The starting design is a nanobody modelled against a DUF1840 domain-containing protein, where its CDR2 and CDR3 loops settle on a largely helical surface. Structures and binding effects alike are computed rather than measured, and may be mistaken.

Target: MLITFKSKSSPTVMMYLEHAQRIMDLWKKSPTRGVITAAEAPQALALLEQEVALSKLHPEVDAEHAAHSHPHDLPDDGEDVALADKQKVAFAQRAFPLLEMLRAAKTEGEDIIWGV

Starting nanobody: QVQLVESGGGLVQPGGSLRLSCVDSRSILSDYVSNWYRQAPGKERELVAALTILGVAGYADSVKGRFTISRDNAKNTVYLQMRDLKPEDTAVYYCNLELLSSRRSEPWGQGTQVTVSS

Here is the predicted structure of the unmutated complex.
Amino acid sequence: MLITFKSKSSPTVMMYLEHAQRIMDLWKKSPTRGVITAAEAPQALALLEQEVALSKLHPEVDAEHAAHSHPHDLPDDGEDVALADKQKVAFAQRAFPLLEMLRAAKTEGEDIIWGV
Amino acid sequence: QVQLVESGGGLVQPGGSLRLSCVDSRSILSDYVSNWYRQAPGKERELVAALTILGVAGYADSVKGRFTISRDNAKNTVYLQMRDLKPEDTAVYYCNLELLSSRRSEPWGQGTQVTVSS
Repeated sequence: MLITFKSKSSPTVMMYLEHAQRIMDLWKKSPTRGVITAAEAPQALALLEQEVALSKLHPEVDAEHAAHSHPHDLPDDGEDVALADKQKVAFAQRAFPLLEMLRAAKTEGEDIIWGV
Repeated sequence: QVQLVESGGGLVQPGGSLRLSCVDSRSILSDYVSNWYRQAPGKERELVAALTILGVAGYADSVKGRFTISRDNAKNTVYLQMRDLKPEDTAVYYCNLELLSSRRSEPWGQGTQVTVSS
């Protein structure tokens, strides 16, 4: 399941539910449909920044490159490899586009929506 | 220019305590995540403690329960209180300020040496 975040001025941010659920739990929002209002954006940004900062203290690094180096014909079996790649990308890297969107929303007074 | 100054390191016996300080002359401490890293000889620099803008502290497993990060915004100072020090804690300790929604990186300071030896 792919969650699509939209705002007035930022590029669309897409995230699979397995990565977005962690963020939705921080904000106490539903992954299926919701909004971060302009008034909520500063707190939502601070909460996500906090989770990213703390996640760097417990990286799941030792297994990631080893599993990614297991050679399959990646394009043909992309579902398994794509899932493995997404699981191995650090939470900080996955969250960064949404951090940028939240910072812009805070600065410009914009809402962020998902789920249409 | 880098304006972070680490201090408070030294030589201590196992089980001893030290308090490290990091002074930020730019007065931006309250707007950033505050981090402590360490680098032992021949090893990569590792993150050991973080203090978020919201005041929540986190620690690497190797130091959890022994180290406490804090800050005093009035003094522009981040602290790392280290207790029950072990020989494996021997390293140069660095503080770092981080803005996670930005690609900009801050230069490293000189750090402060902590040596734990009997």

Residues are numbered sequentially along each chain, without an antibody scheme. The binder's CDR2 lies along target Ala46 to His58, while its CDR3 reaches from target Glu49 across to Phe96 and Arg103. Binder Val33 in CDR1 rests on target Ala53, and framework Leu47 on target Lys56 and Leu57. Every substitution is in the binder and is made on the running best, initially this design.

We begin in CDR3 with p.Leu100Ile/p.Ser102Glu. Leu100 packs against target Glu49, Val52 and Ala53, while Ser102 grazes target Phe96 and Arg103. Modelled in complex, the variant seems a stronger binder and becomes the running best. Ile100 keeps the same partners, Glu102 lies against target Arg103, and binder Ser101 gains a hydrogen bond to target Glu49, although binder Leu99 leaves target Arg103. An acid beside arginine may help, but neither substitution can be credited alone.

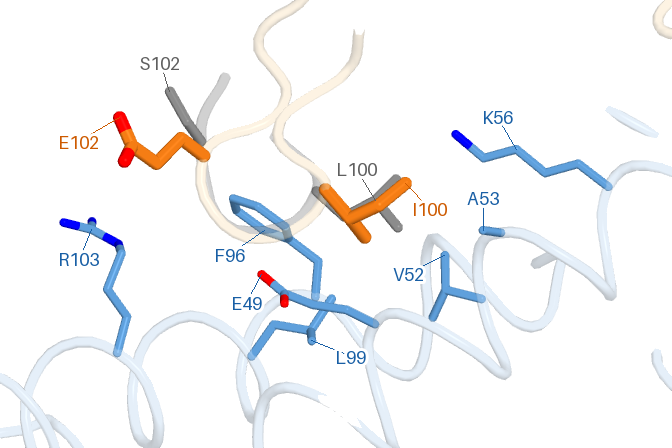
The p.Leu100Ile/p.Ser102Glu site with target Glu49, Val52, Ala53 and Arg103, showing old side chains in gray, new ones in orange and target residues in blue. Each close-up shows one of several predicted models, with close polar atoms joined by dashes; only those that persist from model to model count as bonds in the text.

The variant p.Ile100Pro/p.Glu102Ser revisits both positions, replacing the isoleucine on target Glu49, Val52 and Ala53 and the glutamate on target Arg103. It yields a binder predicted to grip less firmly than the running best. Pro100 retains only target Glu49, and Ser102 just brushes target Phe96, so lost packing is a likely cause.

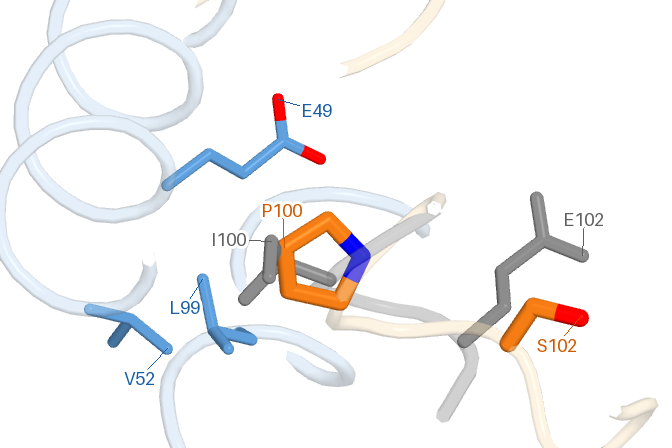
The p.Ile100Pro/p.Glu102Ser site near target Glu49 and Val52, with the old binder laid onto the new pose.

In p.Ile53His/p.Ile100Gln, the same well-packed Ile100 changes along with CDR2's Ile53, which skims target Ala46 and Glu49. One would expect this variant to bind far more weakly. No reliable pose emerges, leaving no contacts to interpret, but polar glutamine may suit the nonpolar target Val52 and Ala53 poorly.

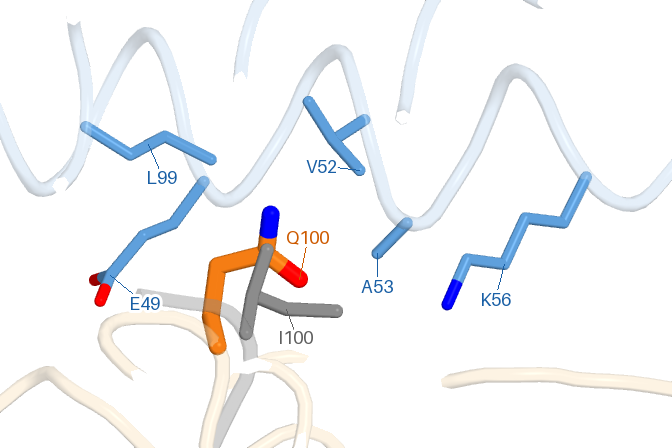
The p.Ile100Gln substitution, overlaid on the earlier pose, with target Glu49, Val52 and Ala53.

Next comes p.Leu54Lys/p.Ser101Leu. Binder Leu54 covers target Ala46, Leu47 and Gln50; Ser101 hydrogen-bonds to target Glu49 and touches target Arg103. With these in place, predicted binding is much worse, and the complex has no dependable arrangement. Lysine brings charge to a mostly nonpolar patch and leucine removes a hydroxyl, either of which could be costly.

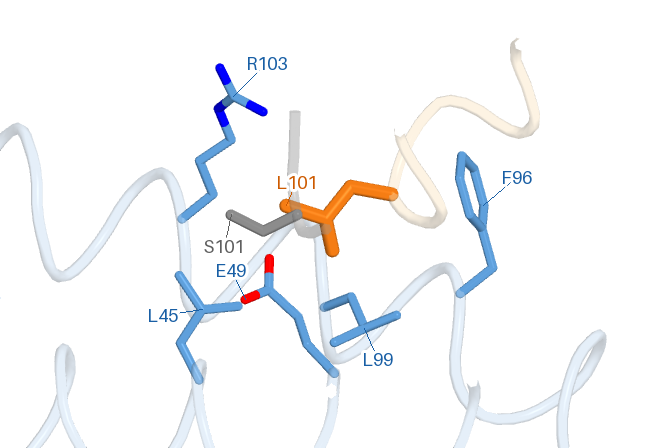
The p.Ser101Leu substitution among target Leu45, Glu49, Leu99 and Arg103.

The pair p.Thr52Asn/p.Tyr59Phe lies within CDR2. Thr52 hydrogen-bonds to target Gln50 and packs against it and target Leu54, while Tyr59 has a backbone hydrogen bond with target His58. The model suggests far lower affinity and cannot place the binder with confidence. Asparagine can form hydrogen bonds, but perhaps not with threonine's geometry.

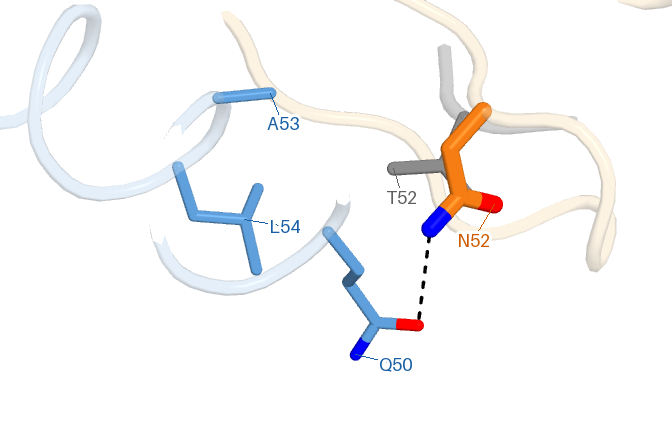
The p.Thr52Asn substitution beside target Gln50, Ala53 and Leu54.

With p.Tyr59Val/p.Leu99Val, we change the tyrosine bonded to target His58 and a CDR3 leucine that now has no steady target contact. The modelled variant appears to be a stronger binder and becomes the running best. Val59 loses the hydrogen bond and only grazes target Leu57 and His58, and Val99 makes no lasting contact. The contacts do not explain the gain.

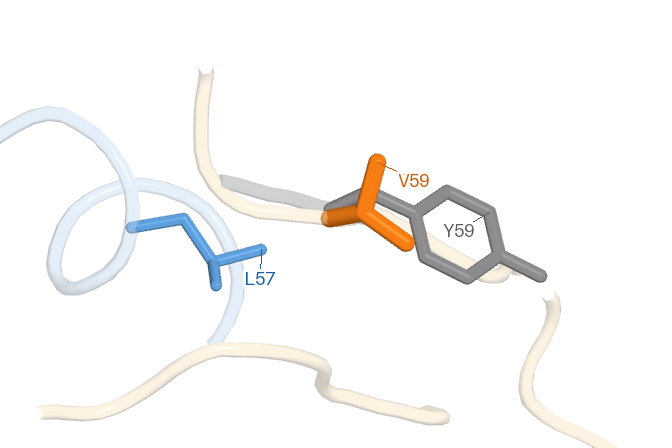
The p.Tyr59Val substitution next to target Leu57.

Consider p.Thr52Phe/p.Ser101Met. Thr52 bonds to target Gln50; Ser101 now bonds to target Glu49, makes backbone hydrogen bonds with target Glu49 and Arg103, and touches target Leu99. The resulting binder is predicted to grip far less firmly, with no trustworthy pose. Two small hydroxyl residues become large nonpolar ones, probably adding crowding as well as removing bonds.

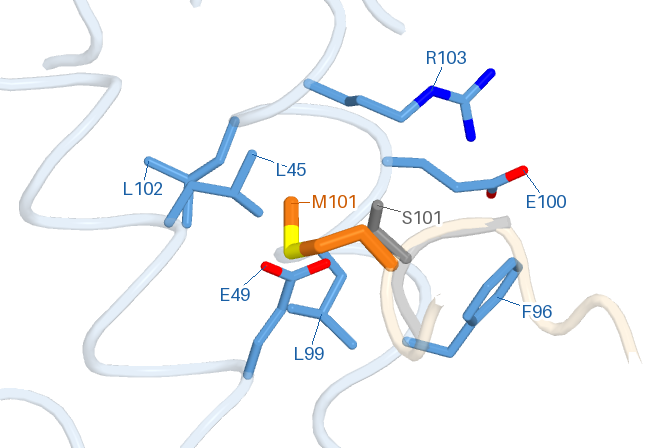
The p.Ser101Met substitution, overlaid on the earlier pose, with target Glu49, Leu99 and Arg103.

The variant p.Thr52Val/p.Arg103Lys alters that threonine on target Gln50 and Leu54, together with the CDR3 arginine lying on target Phe96. We would expect much weaker binding than for the running best. Val52 and Lys103 keep those packing partners, but the bond to Gln50 disappears. Binder Leu54 also leaves target Leu47, and Ser101 stops packing on target Arg103. Valine has nearly threonine's shape, which points to the missing hydroxyl, although lysine may contribute.

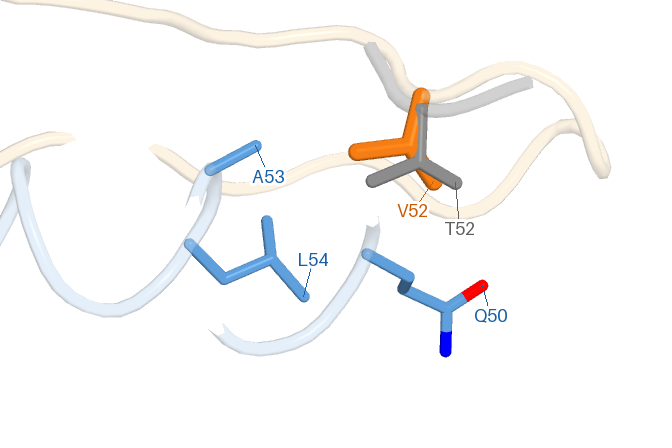
The p.Thr52Val substitution facing target Gln50, Ala53 and Leu54.

In p.Ala50Asp/p.Thr52Arg, CDR2's Ala50, which rests on target Leu57, changes alongside the threonine bonded to target Gln50. Binding is plausibly far worse, as modelled, and no convincing pose is found. Both new residues are charged and may be hard to accommodate against target Leu54 and Leu57.

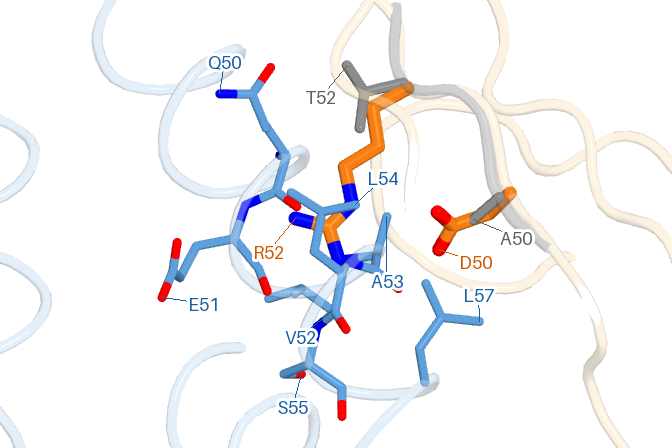
The p.Ala50Asp/p.Thr52Arg pair, overlaid on the earlier pose, with target Gln50, Leu54 and Leu57.

Now take p.Ile53Trp/p.Glu98Asn. Ile53 lightly touches target Glu49, and CDR3's Glu98 forms a salt bridge with target Lys56. The prediction puts affinity far lower than before and leaves the pose uncertain. Neutral asparagine cannot keep the salt bridge, and tryptophan may be too bulky.

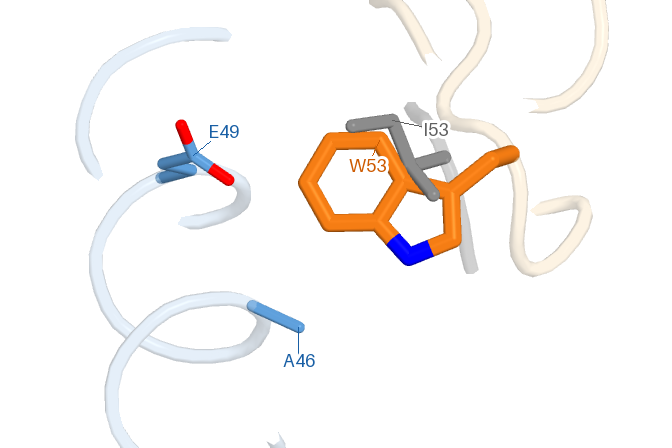
The p.Ile53Trp substitution, overlaid on the earlier pose, near target Ala46 and Glu49.

The pair p.Gly58Leu/p.Arg103Met replaces a CDR2 glycine skimming target Leu54 and Leu57, and the arginine on target Phe96. In the model this seems a much weaker binder, without a settled pose. A lightly touching glycine may leave little room for a side chain, and methionine lacks arginine's flat, charged end, which suits aromatic rings.

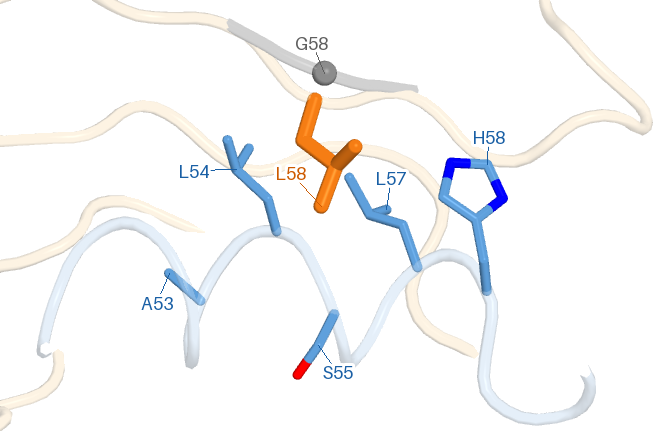
The p.Gly58Leu substitution, overlaid on the earlier pose, with target Leu54, Leu57 and His58.

In p.Gly58Thr/p.Glu102Arg, that glycine beside target Leu54 and Leu57 changes with the glutamate on target Arg103. The computed grip is far less firm, and the binder's placement is unreliable. Arg102 would put positive charge beside the target's arginine, so repulsion may compound any crowding at position 58.

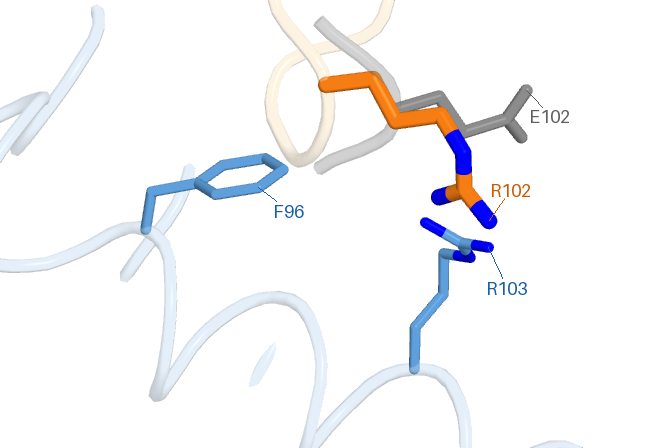
The p.Glu102Arg substitution, overlaid on the earlier pose, with target Phe96 and Arg103.

Next is p.Val56Ala/p.Ile100Pro. Val56 in CDR2 leans on target Gln50, and Ile100 on target Glu49, Val52 and Ala53. One would expect this variant to bind far more weakly. Ala56 still reaches Gln50, but Pro100 again keeps only Glu49. Both proline variants uncover target Val52 and Ala53, suggesting that this patch needs filling.

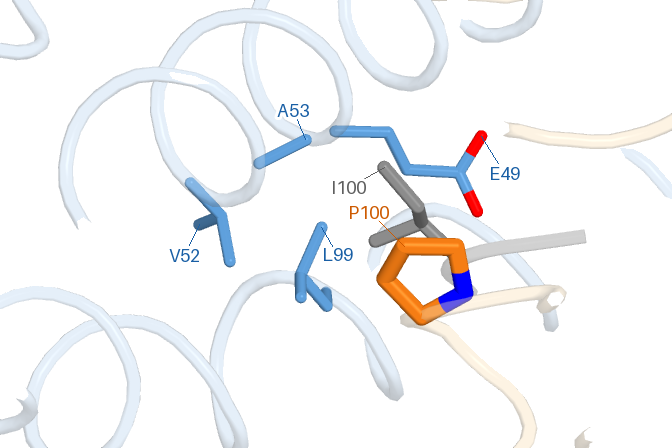
The p.Ile100Pro substitution beside target Glu49, Val52 and Ala53.

The variant p.Ile53Thr/p.Val59Tyr changes two light contacts, Ile53 near target Glu49 and Val59 near target Leu57 and His58. With these in place, predicted binding is better, and this becomes the running best. Thr53 grazes target Ala46, and Tyr59 restores the backbone hydrogen bond with target His58. That bond may help, but an earlier variant improved while losing it, so the gain could owe as much to threonine at a little-buried position.

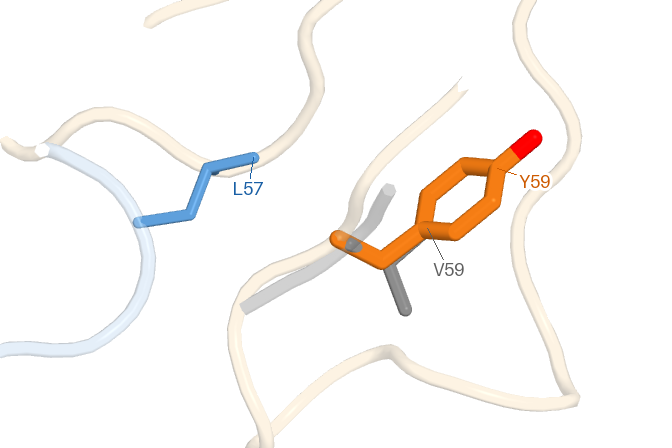
The p.Val59Tyr substitution next to target Leu57.

With p.Thr52Asn/p.Ile100Gly, we replace the threonine bonded to target Gln50 and the isoleucine on target Glu49, Val52 and Ala53. The model suggests a steep fall in affinity and offers no credible pose. Glycine has no side chain to fill the patch, and asparagine may again fit poorly.

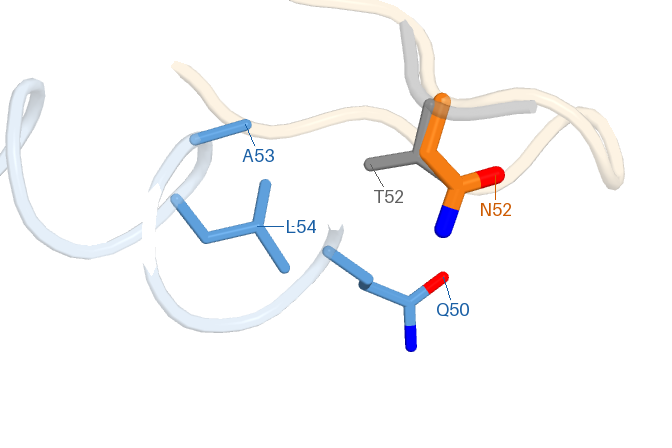
The p.Thr52Asn substitution, overlaid on the earlier pose, with target Gln50, Ala53 and Leu54.

The pair p.Ile100Leu/p.Glu102Ser returns the isoleucine on target Glu49, Val52 and Ala53 and the glutamate on target Arg103 to their starting identities. The modelled variant is seemingly a weaker binder. Leu100 keeps its partners, but Ser102 only brushes target Phe96 and Ser101 stops packing on target Glu49. A new salt bridge between binder Arg103 and target Glu100 apparently does not compensate, supporting Ile100 and Glu102 as a pair.

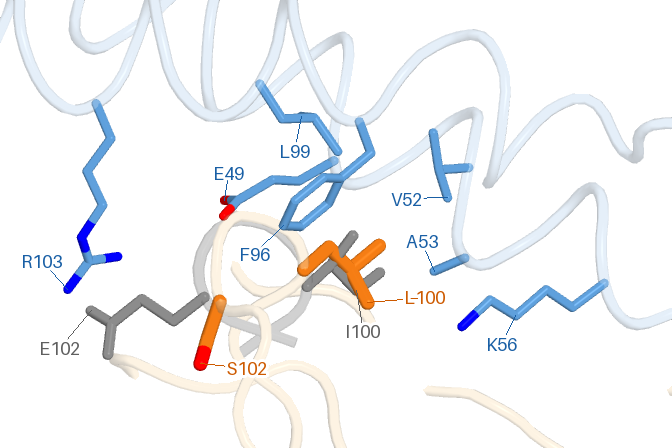
The p.Ile100Leu/p.Glu102Ser site with target Glu49, Val52, Phe96 and Arg103.

In p.Gly58Pro/p.Tyr59Phe, the glycine near target Leu54 and Leu57 changes with the tyrosine bonded to target His58. This yields a binder predicted to grip far less firmly, and the pose shifts. Pro58 packs on target Leu57, while Phe59 loses the hydrogen bond. Binder Tyr32 reaches target Arg103, Thr53 bonds to target Glu49, and Val33 moves from target Ala53 to Glu49. Thr52, however, loses its bond to target Gln50 and its contact with target Leu54. Rigid proline may displace CDR2 from its seat.

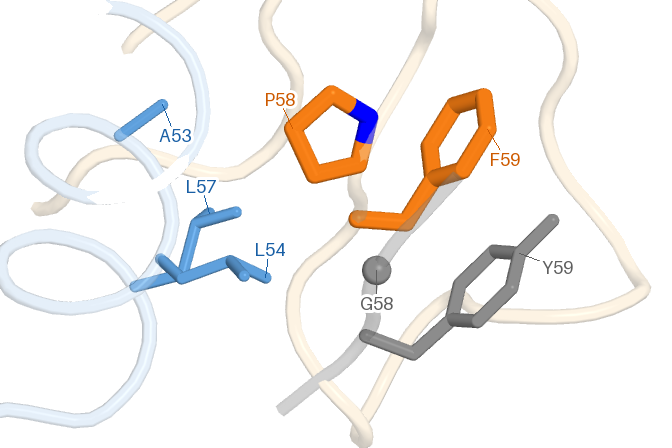
The p.Gly58Pro/p.Tyr59Phe site beside target Ala53, Leu54 and Leu57.

The variant p.Thr52Ser/p.Leu54Ser alters the threonine bonded to target Gln50 and the leucine covering target Ala46, Leu47 and Gln50. We would expect far weaker binding, and no pose is dependable. Ser52 retains a hydroxyl, but both substitutions remove nonpolar bulk, which probably costs packing along the helix.

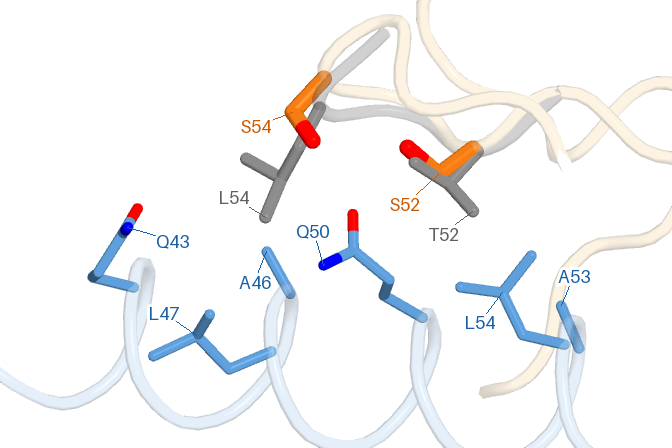
The p.Thr52Ser/p.Leu54Ser pair, overlaid on the earlier pose, with target Ala46, Leu47, Gln50 and Leu54.

The best design overall carries p.Ile53Thr/p.Leu99Val/p.Leu100Ile/p.Ser102Glu. It is predicted to bind far better than the start, with a confidently modelled interface, although its framework Glu44 sits near the like-charged target Asp85.

Final nanobody: QVQLVESGGGLVQPGGSLRLSCVDSRSILSDYVSNWYRQAPGKERELVAALTTLGVAGYADSVKGRFTISRDNAKNTVYLQMRDLKPEDTAVYYCNLEVISERRSEPWGQGTQVTVSS

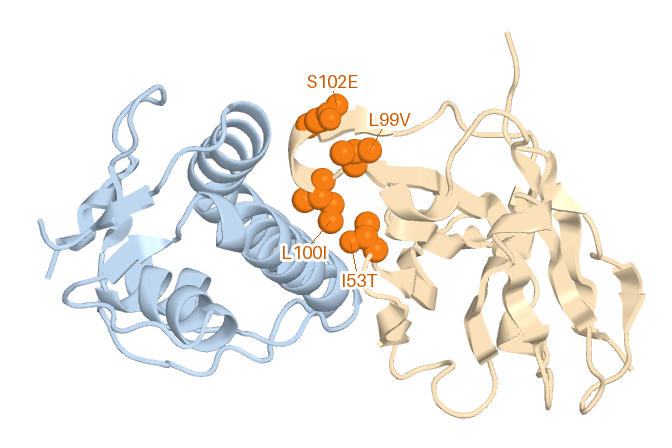
The final complex, with the target in pale blue, the binder in pale orange and side chains that differ from the start as orange spheres.

What does this target want? Since substitutions come in pairs, individual preferences are inferences. In CDR2, the predictions favor binder Thr52, offering both a hydroxyl and branched packing to target Gln50 and Leu54. They also favor nonpolar Leu54 and Val56 along the helix, and glycine at binder position 58. Position 59 accommodates tyrosine or valine.

In CDR3, they favor a branched aliphatic residue at position 100 over target Val52 and Ala53, and small, hydrogen-bonding Ser101 between target Glu49 and Arg103. Acids at binder positions 98 and 102 suit target Lys56 and Arg103, and binder Arg103 suits target Phe96. The predictions weigh against charge on the nonpolar patches, bulk at binder positions 52, 53, 58 and 101, proline at 58 or 100, and positive charge at 102.